Target, a DUF3791 domain-containing protein from Prevotellaceae (possibly one domain of it): MFSVKDIAEYIVALIAAFANYYQMTEVEAYRYLSSHGAIKVAHDFYDVMHTQSFDDMVQSMASYCRRNGGSL

Starting antibody Fv: VH: QVQLVQSGAEVKKPGSSVKVSCKASGGNMDDYAISWVRQAPGQGLEYLGEVILVLDSANYNKKFKGRVTITADKSTSTAYMELSSLRSEDTAVYYCARANAKRTSSSYALAYWGQGTMVTVSS VL: DVVMTQSPLSLPVTLGQPASISCRSSQSLSKYSGSNYLNWFQQRPGQSPRRLIYKASIRDSGVPDRFSGSGSGTDFTLKISRVEAEDVGVYYCMQDVQFLYTFGQGTKLEIK

Predicted starting complex, target first:
């Protein structure tokens, strides 16, 4: 129950951080991350990701996307 | 059935290194973080670091100033912790543990601990 | 680092009586929606630690319901409603709100 709300708020913040870093809209960031499986990773691994900085996790998500067909 | 089995006790001289293994069975290593925690004789628990395969990352307690390296080998389902430049203060039981890394529809992964590995550093 | 302070450090208890262990953090363990990232562990003599409670109040699978956790922010409590002989050991709180994860000093529970 609490975890679901925390995960959702974290994912929104992560998308915003990703969008800011790559200078794109949050909709564009969501579609990119989602299409390469990174939103599912953020949901599934929330317990270890939320304790890290957003800078580090944006880089980890970009790396994950590159391993799964992404161009960024 | 998740099981974490650690390598045997070690006696080491100051200045050397030790590498402790932790074999995880009963799961896919990509779904977990493997953490390392130590306990000096009669003392409390101290977190050393973790490795997270899906994120291709490892995090360390900066107290050790790069003396700790944590790795994993997916093909053998084995995680490793290496501690270099050993001192007598490093005498402790070293535990591996599976952290809650991946969440599933069954709600969450359970944390499991290895049996511990005694590392004794003496001249 | 987040400093975790337990009290008492030694807790002698009469068999069948309740026990209460306090844990205080140097900063809030709440994040986002108010979830508290506080865990309790039990270490029986000669054994590996075992997680009892996570997120301050949720019992792990197989943990007896005589164990309960409560608290928020910086102040947390582990309670055992009726202490049994098998409860002897050292109890630790741990925060996982931010890396580095940190433990309290431990509370040694003994039957007197």
């Amino acid at each position: 129950m609490f975890s679901v709300k925390d995960i959702a708020e974290y994912i929104v913040a992560l998308i915003a951080a990703f969008a800011n870093y790559y200078q794109m809209t949050e909709v564009e960031a969501y579609r990119y991350l989602s299409s390469h499986g990174a939103i599912k990773v953020a949901h599934d691994f929330y317990d270890v990701m939320h304790t890290q900085s957003f800078d580090d996790m944006v880089q980890s998500m970009a790396s994950y996307c590159r391993r799964n067909g992404g161009s960024l | 059935q998740v099981q974490l089995v650690q390598s045997g006790a070690e006696v080491k001289k100051p200045g050397s290194s030790v590498k402790v293994s932790c074999k995880a069975s009963g799961g896919n290593m990509d779904d977990y973080a493997i953490s390392w925690v130590r306990q000096a004789p009669g003392q409390g628990l101290e977190y050393l670091g973790e490795v997270i395969l899906v994120l291709d990352s490892a995090n360390y307690n900066k107290k050790f100033k790069g003396r700790v390296t944590i790795t994993a080998d997916k093909s053998t389902s084995t995680a490793y912790m290496e501690l270099s430049s050993l001192r007598s203060e490093d005498t402790a039981v070293y535990y591996c543990a599976r952290a809650n890394a991946k969440r599933t529809s069954s709600s969450y992964a359970l944390a499991y601990w290895g049996q511990g590995t005694m590392v004794t550093v003496s001249s | 680092d987040v400093v975790m302070t337990q009290s008492p450090l030694s807790l002698p208890v009469t068999l069948g009586q309740p026990a209460s262990i306090s844990c205080r953090s140097s900063q809030s363990l709440s994040k986002y929606s108010g979830s508290n990232y506080l865990n309790w562990f039990q270490q029986r003599p000669g054994q590996s630690p075992r997680r009892l409670i996570y997120k301050a109040s949720i019992r792990d699978s197989g943990v007896p319901d005589r164990f309960s956790g409560s608290g928020s922010g910086t102040d947390f409590t582990l309670k055992i409603s009726r202490v049994e002989a098998e409860d002897v050991g050292v109890y630790y709180c741990m925060q996982d709100v931010q890396f580095l994860y940190t433990f309290g000093q431990g509370t040694k529970l003994e039957i007197k």

The site is mostly helical. The heavy chain sits mainly over target Asp44 to Met49 and reaches Arg67, while the light chain meets the Lys5 to Tyr10 stretch, Tyr46, His50 and Thr51. Numbering is sequential along each chain and follows no antibody scheme.

Each trial modifies the template, the best design so far. All structures and effects on binding come from computation, not measurement, and may be mistaken.

## Trial 1: light-chain position 58

Light-chain Ile58Asn changes a CDR-L2 residue with no stable target contact. Affinity is expected to stay about the same, so the template stands. Asparagine makes no lasting contact either, which probably explains the indifference, although a hydrogen bond appears elsewhere, between heavy-chain Glu50 and target Gln52.

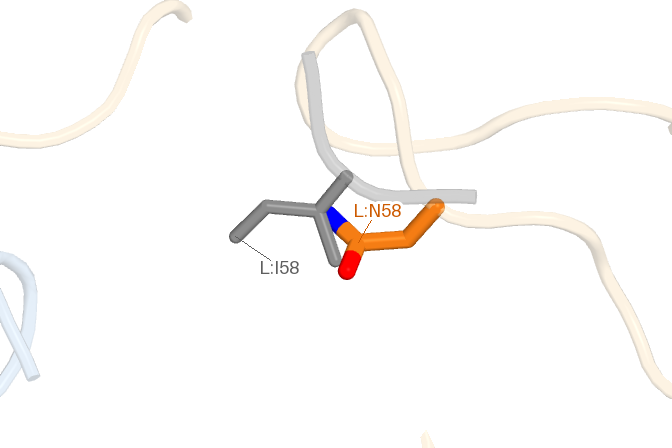
Light-chain Ile58Asn, with the old side chain gray and the new orange; target residues, blue in close-ups, are too distant to appear here. Each close-up shows one of several predicted models, with close polar atoms joined by dashes; only those that persist from model to model count as bonds in the text.

## Trial 2: heavy-chain position 54

Heavy-chain Val54Ile enlarges a CDR-H2 residue that rests against target Phe45 and hydrogen-bonds to Arg67 through its backbone. Predicted affinity hardly moves, and valine stays. Isoleucine keeps both contacts and reaches target Tyr64, but heavy-chain Asp56 loses its salt bridge to target Arg67, possibly offsetting the gain.

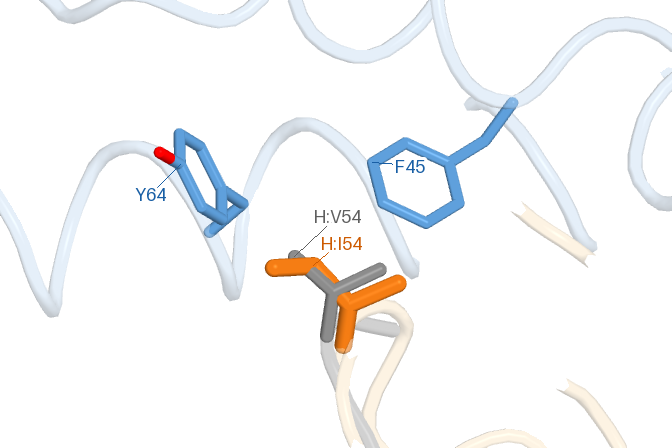
Heavy-chain Val54Ile with target Phe45 and Tyr64.

## Trial 3: light-chain position 33

Light-chain Ser33Gly removes a CDR-L1 serine that touches target Lys5 and hydrogen-bonds to Asp6 through both side chain and backbone. No real change in affinity is expected, and the template is kept. Glycine's backbone bonds to target Asp6 and Glu9, suggesting that the hydroxyl is dispensable.

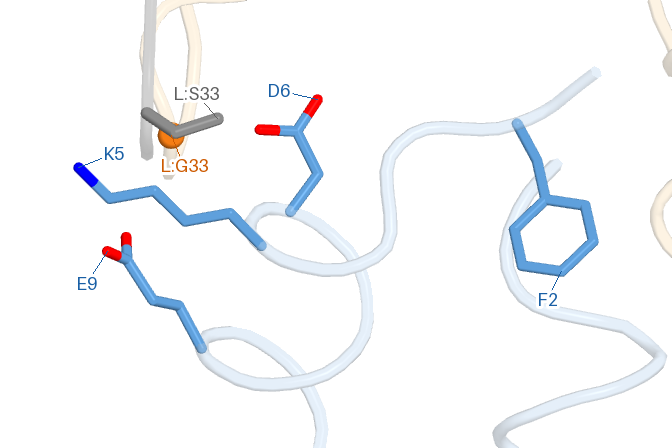
Light-chain Ser33Gly with target Phe2, Lys5, Asp6 and Glu9.

## Trial 4: light-chain position 97

Light-chain Val97Gln alters a CDR-L3 residue that only grazes target His50 and Thr51. The replacement is expected to leave affinity much as it is and is not adopted. Glutamine remains just as peripheral, apparently finding no partner for its amide.

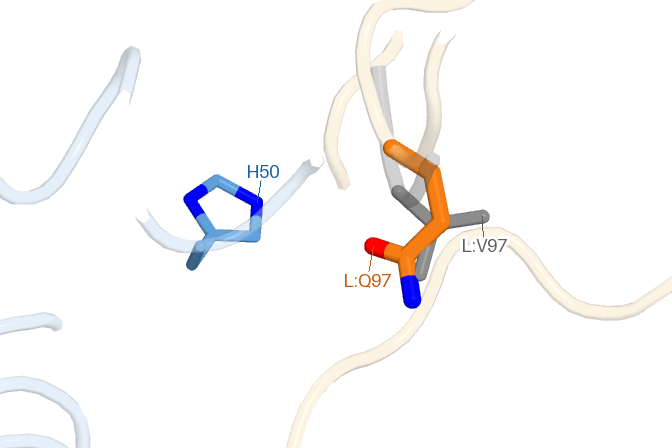
Light-chain Val97Gln beside target His50.

## Trial 5: heavy-chain position 99

Heavy-chain Ala99Met lengthens a CDR-H3 residue that has no consistent contact with the target. This is expected to enhance affinity, and the design becomes the template. Methionine lies against target Asp47 and Val48, so its long, flexible side chain probably covers surface that alanine cannot reach.

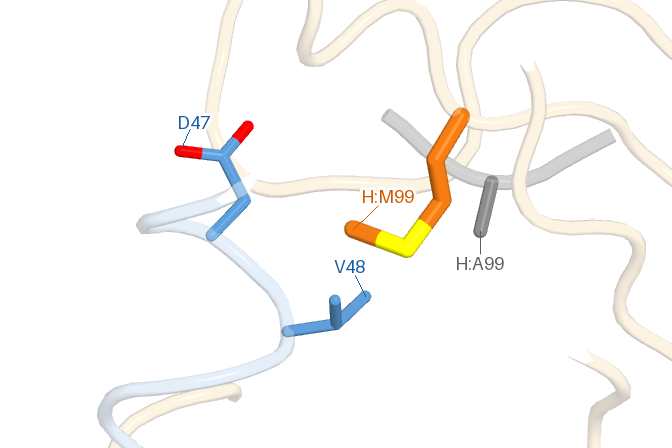
Heavy-chain Ala99Met with target Asp47 and Val48.

## Trial 6: CDR-H3 and CDR-L1

Heavy-chain Met99Arg + Lys102Ile comes with light-chain Ser35Lys. In the template, the methionine touches target Asp47 and Val48, the lysine touches Asp44, and the serine hydrogen-bonds to Asp6. The combination is expected to reduce affinity and is dropped.

Arginine only skims the methionine's partners, isoleucine shifts to target Phe45, and the new lysine gives up the Asp6 bond. Light-chain Tyr32 and Ser33 lose contacts too. Poorer packing and a loosened CDR-L1 are plausible causes, but no single replacement can be blamed.

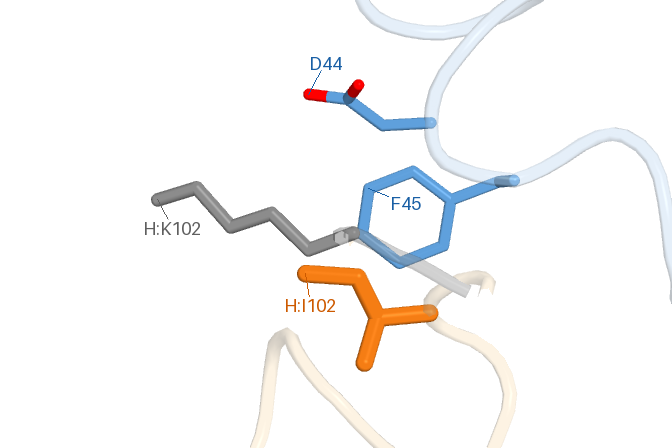
Heavy-chain Lys102Ile with target Asp44 and Phe45.

## Trial 7: heavy-chain position 57

Heavy-chain Ser57Tyr puts an aromatic ring where a CDR-H2 serine makes no lasting target contact. It is expected to enhance affinity greatly and joins the template.

Tyrosine hydrogen-bonds to target Gln52 and Asp56 and packs against both, as well as Met57. Heavy-chain Glu50 also gains a bond to target Gln52. A large ring tipped with a hydroxyl seems well suited to this patch, which offers nonpolar surface beside polar partners.

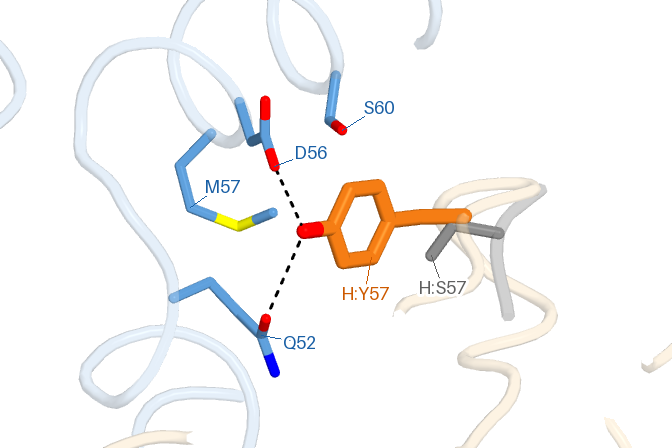
Heavy-chain Ser57Tyr with target Gln52, Asp56, Met57 and Ser60.

## Trial 8: heavy-chain position 110

Heavy-chain Leu110Ile moves the branch point of a CDR-H3 side chain that does not engage the target. Expected affinity is essentially unchanged, and leucine remains. Isoleucine also stays off the interface, so this conservative swap probably has little to act on.

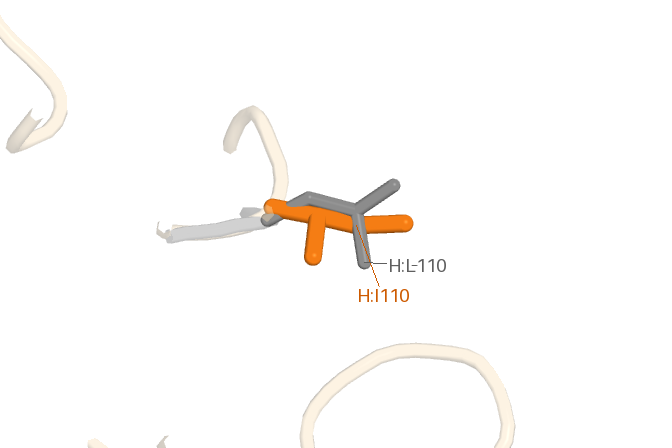
Heavy-chain Leu110Ile, with no target residue near enough to draw.

## Trial 9: heavy-chain position 57

Heavy-chain Tyr57Asn exchanges the ring contacting target Gln52, Asp56 and Met57 for a small amide. A large reduction in affinity is expected, so tyrosine is retained. Asparagine keeps only a hydrogen bond to target Gln52, and heavy-chain Glu50 loses its own. Polarity alone appears unable to replace the ring's reach and packing.

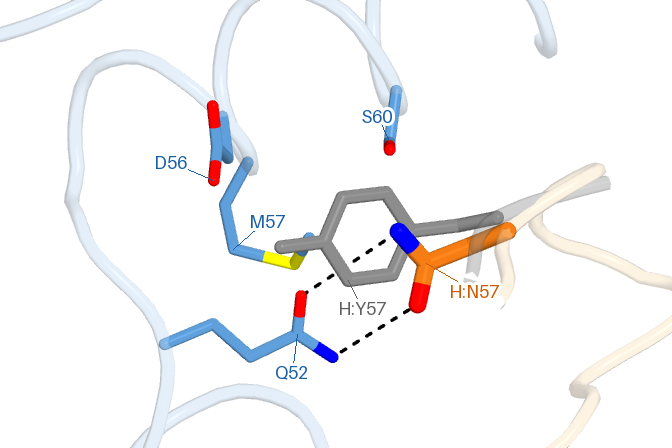
Heavy-chain Tyr57Asn with target Gln52, Asp56, Met57 and Ser60.

## Trial 10: CDR-H2, CDR-L1 and CDR-L3

Heavy-chain Ile52Leu accompanies light-chain Tyr32Leu + Phe99Tyr. The isoleucine sits against target Val48, the tyrosine against Asp6 and Glu9, and the phenylalanine shares a backbone-to-backbone hydrogen bond with Thr51. Together they are expected to have little effect on affinity, and none is kept.

Heavy-chain Leu52 covers target Val48 and Phe45, light-chain Leu32 still meets Asp6 and Glu9, and light-chain Tyr99 adds packing against Thr51 and Gln52. These gains may balance the loss of light-chain Lys31's bonds to target His50.

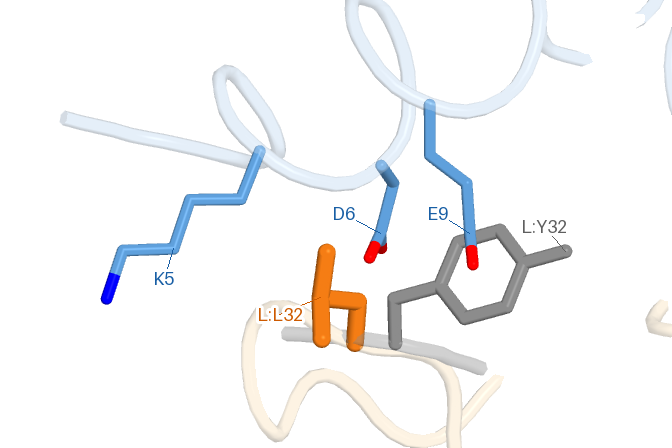
Light-chain Tyr32Leu with target Lys5, Asp6 and Glu9.

## Trial 11: CDR-H3, CDR-L1 and CDR-L3

Heavy-chain Arg103Asn is combined with light-chain Ser35Glu + Gln98Thr. The arginine touches target Ile7, forms a salt bridge with Asp47 and bonds backbone to backbone with Asp44; both light-chain residues merely brush the target in this template. Affinity is expected to hold roughly level, and the template is unchanged.

Asparagine loses the salt bridge but keeps the backbone bond and packs against target Asp44, while the light-chain positions stay marginal. The salt bridge therefore seems dispensable, at least in this combination.

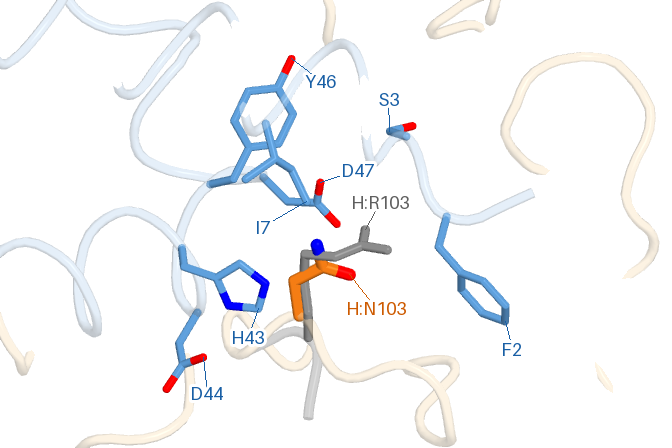
Heavy-chain Arg103Asn with target residues including Ile7, His43, Asp44 and Asp47.

## Trial 12: heavy-chain position 57

Heavy-chain Tyr57Thr substitutes a short hydroxyl-bearing side chain for the ring lying on target Gln52, Asp56 and Met57. The replacement is expected to reduce affinity and is discarded. Threonine loses all three contacts and only brushes target Ser60, probably because its hydroxyl sits too close to the backbone.

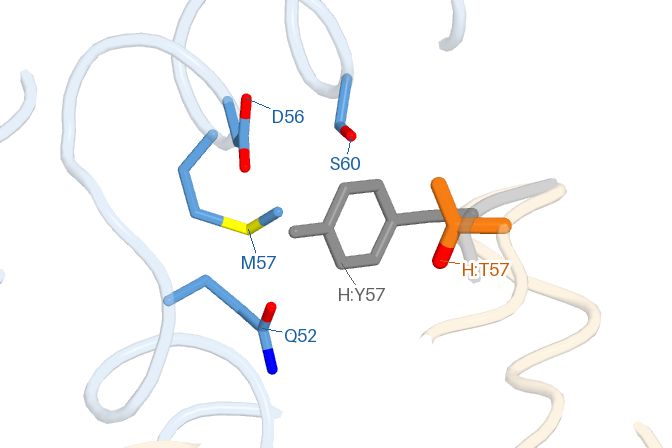
Heavy-chain Tyr57Thr with target Gln52, Asp56, Met57 and Ser60.

## Trial 13: CDR-H2, CDR-H3 and CDR-L1

Heavy-chain Leu53Ser + Thr104Gly comes with light-chain Ser33Gly. The leucine has no stable contact, the threonine grazes target Asp44, and the serine touches Lys5 and bonds to Asp6. The set is expected to enhance affinity, and all three enter the template.

Neither new heavy-chain residue holds a target contact, and light-chain Gly33 keeps only the backbone bond to target Asp6. Heavy-chain Tyr108 gains a hydrogen bond to target Asp47, perhaps through loop adjustment. Direct contacts do not explain the gain, and although light-chain Ser33Gly alone is neutral on an earlier template, the credit cannot be assigned.

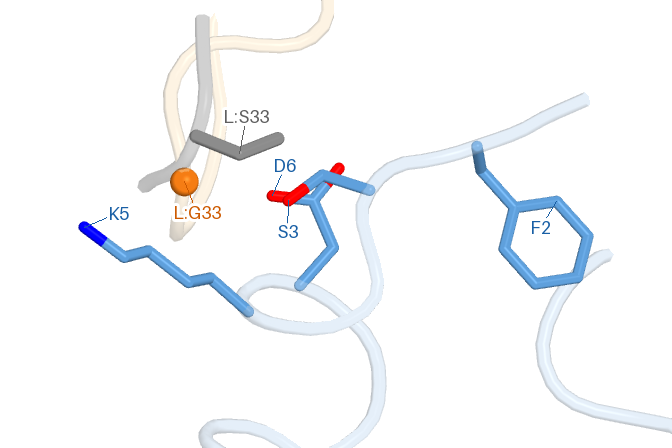
Light-chain Ser33Gly with target Phe2, Ser3, Lys5 and Asp6.

## Trial 14: heavy-chain position 54

Heavy-chain Val54Ile returns on the current template, where valine still contacts target Phe45 and Arg67. Predicted affinity is again about the same, and valine stays. Isoleucine adds target Tyr64 as before, suggesting that this extra contact is worth little.

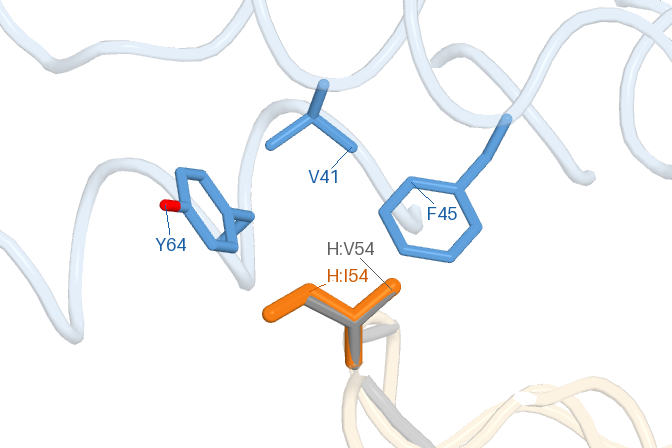
Heavy-chain Val54Ile with target Val41, Phe45 and Tyr64.

## Trial 15: light-chain position 97

Light-chain Val97Asp places a charge where valine lightly touches target His50 and Thr51. This is expected to be neutral for affinity and is not carried forward. Contacts shift elsewhere, but aspartate, like glutamine, stays on the fringe, which probably accounts for the tolerance.

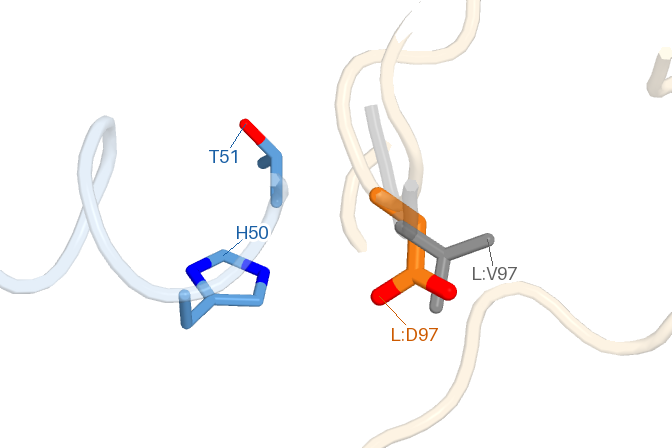
Light-chain Val97Asp with target His50 and Thr51.

## Trial 16: light-chain position 101

Light-chain Tyr101Phe removes the hydroxyl from a CDR-L3 residue that both packs against and hydrogen-bonds to target Thr51. Reduced affinity is expected, so the template keeps tyrosine. Phenylalanine preserves the packing but cannot make the bond, the likely cause of the loss. Light-chain Tyr37 also loses its packing against target Tyr46.

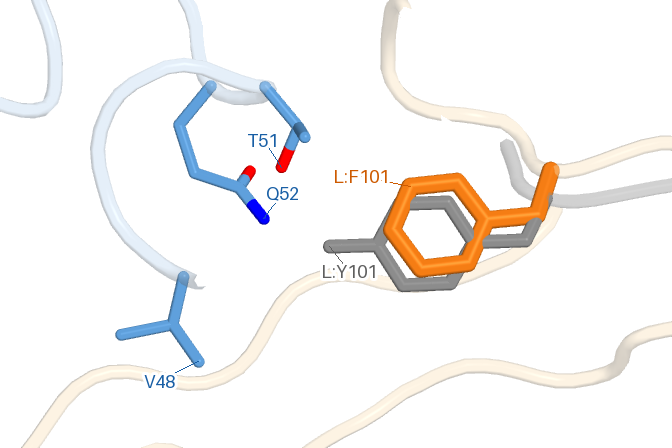
Light-chain Tyr101Phe with target Val48, Thr51 and Gln52.

## Trial 17: heavy-chain position 52

Heavy-chain Ile52Ala shortens the side chain resting on target Val48. It is expected to reduce affinity sharply and is rejected. Alanine loses the contact, and heavy-chain Leu55 moving onto target Val48 does not make up for it. Since leucine at position 52 is tolerated within trial 10, hydrophobic bulk is probably what matters.

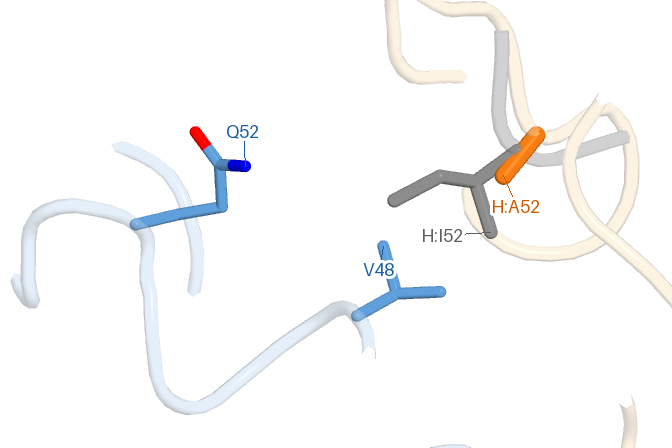
Heavy-chain Ile52Ala with target Val48 and Gln52.

## Trial 18: CDR-H3, CDR-L2 and CDR-L3

Heavy-chain Arg103Phe accompanies light-chain Lys55Trp + Phe99Thr. The arginine now contacts target Ile7, His43 and Asp44, the lysine touches Phe2, and the phenylalanine bonds to the Thr51 backbone. Affinity is expected to fall steeply, and the template stands.

The backbone bonds to target Asp44 and Thr51 survive, and tryptophan spreads over Met1 to Ser3. The target Ile7 contact disappears, as does light-chain Tyr37's packing against target Tyr46. These modest changes do not clearly explain so large a drop or single out one replacement.

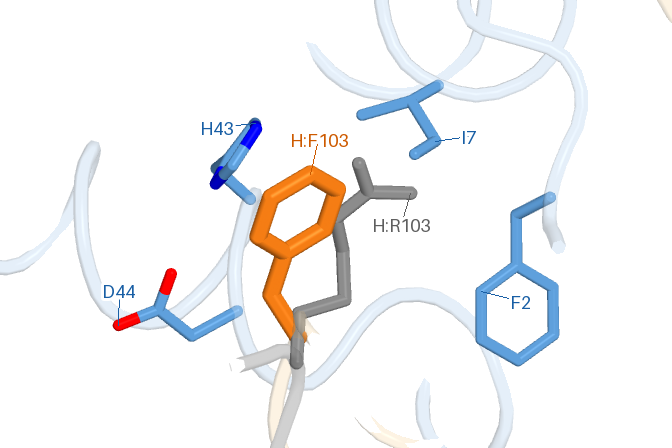
Heavy-chain Arg103Phe with target Phe2, Ile7, His43 and Asp44.

## The resulting design

The best design overall is the template from trial 13: VH: QVQLVQSGAEVKKPGSSVKVSCKASGGNMDDYAISWVRQAPGQGLEYLGEVISVLDYANYNKKFKGRVTITADKSTSTAYMELSSLRSEDTAVYYCARMNAKRGSSSYALAYWGQGTMVTVSS VL: DVVMTQSPLSLPVTLGQPASISCRSSQSLSKYGGSNYLNWFQQRPGQSPRRLIYKASIRDSGVPDRFSGSGSGTDFTLKISRVEAEDVGVYYCMQDVQFLYTFGQGTKLEIK

It carries heavy-chain Leu53Ser + Ser57Tyr + Ala99Met + Thr104Gly and light-chain Ser33Gly. Its interface is modelled with confidence, and its affinity is expected to be far higher than at the start.

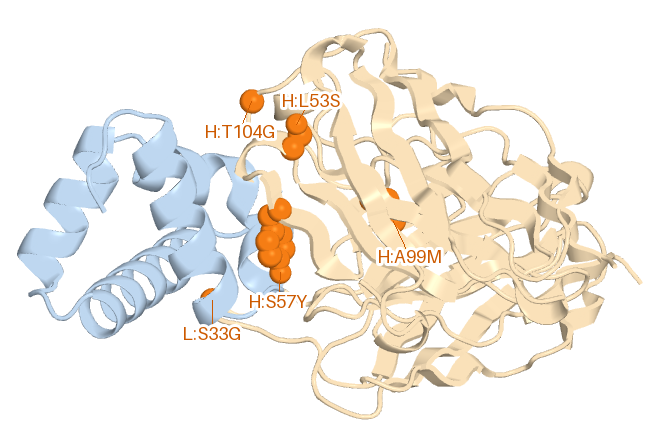
The final complex, target pale blue and binder pale orange, with side chains that differ from the start as orange spheres.

## What this target wants

The predictions favor tyrosine at heavy-chain 57 against target Gln52, Asp56 and Met57, a bulky aliphatic residue at heavy-chain 52 over target Val48, and tyrosine at light-chain 101 to bond with target Thr51. They also prefer methionine to alanine at heavy-chain 99, although its contacts do not persist in the final model. Small residues at heavy-chain 53 and 104 and light-chain 33 are favored as a group.

Backbone bonds from heavy-chain 103 and light-chain 99 to target Asp44 and Thr51 survive every side chain tried, while CDR-L1 holds target Asp6 and His50. The replacements tried at heavy-chain 54 and 110 and light-chain 58 and 97 make little predicted difference. The predictions argue against short polar residues at heavy-chain 57, alanine at heavy-chain 52, losing the hydroxyl at light-chain 101, and the combinations in trials 6 and 18.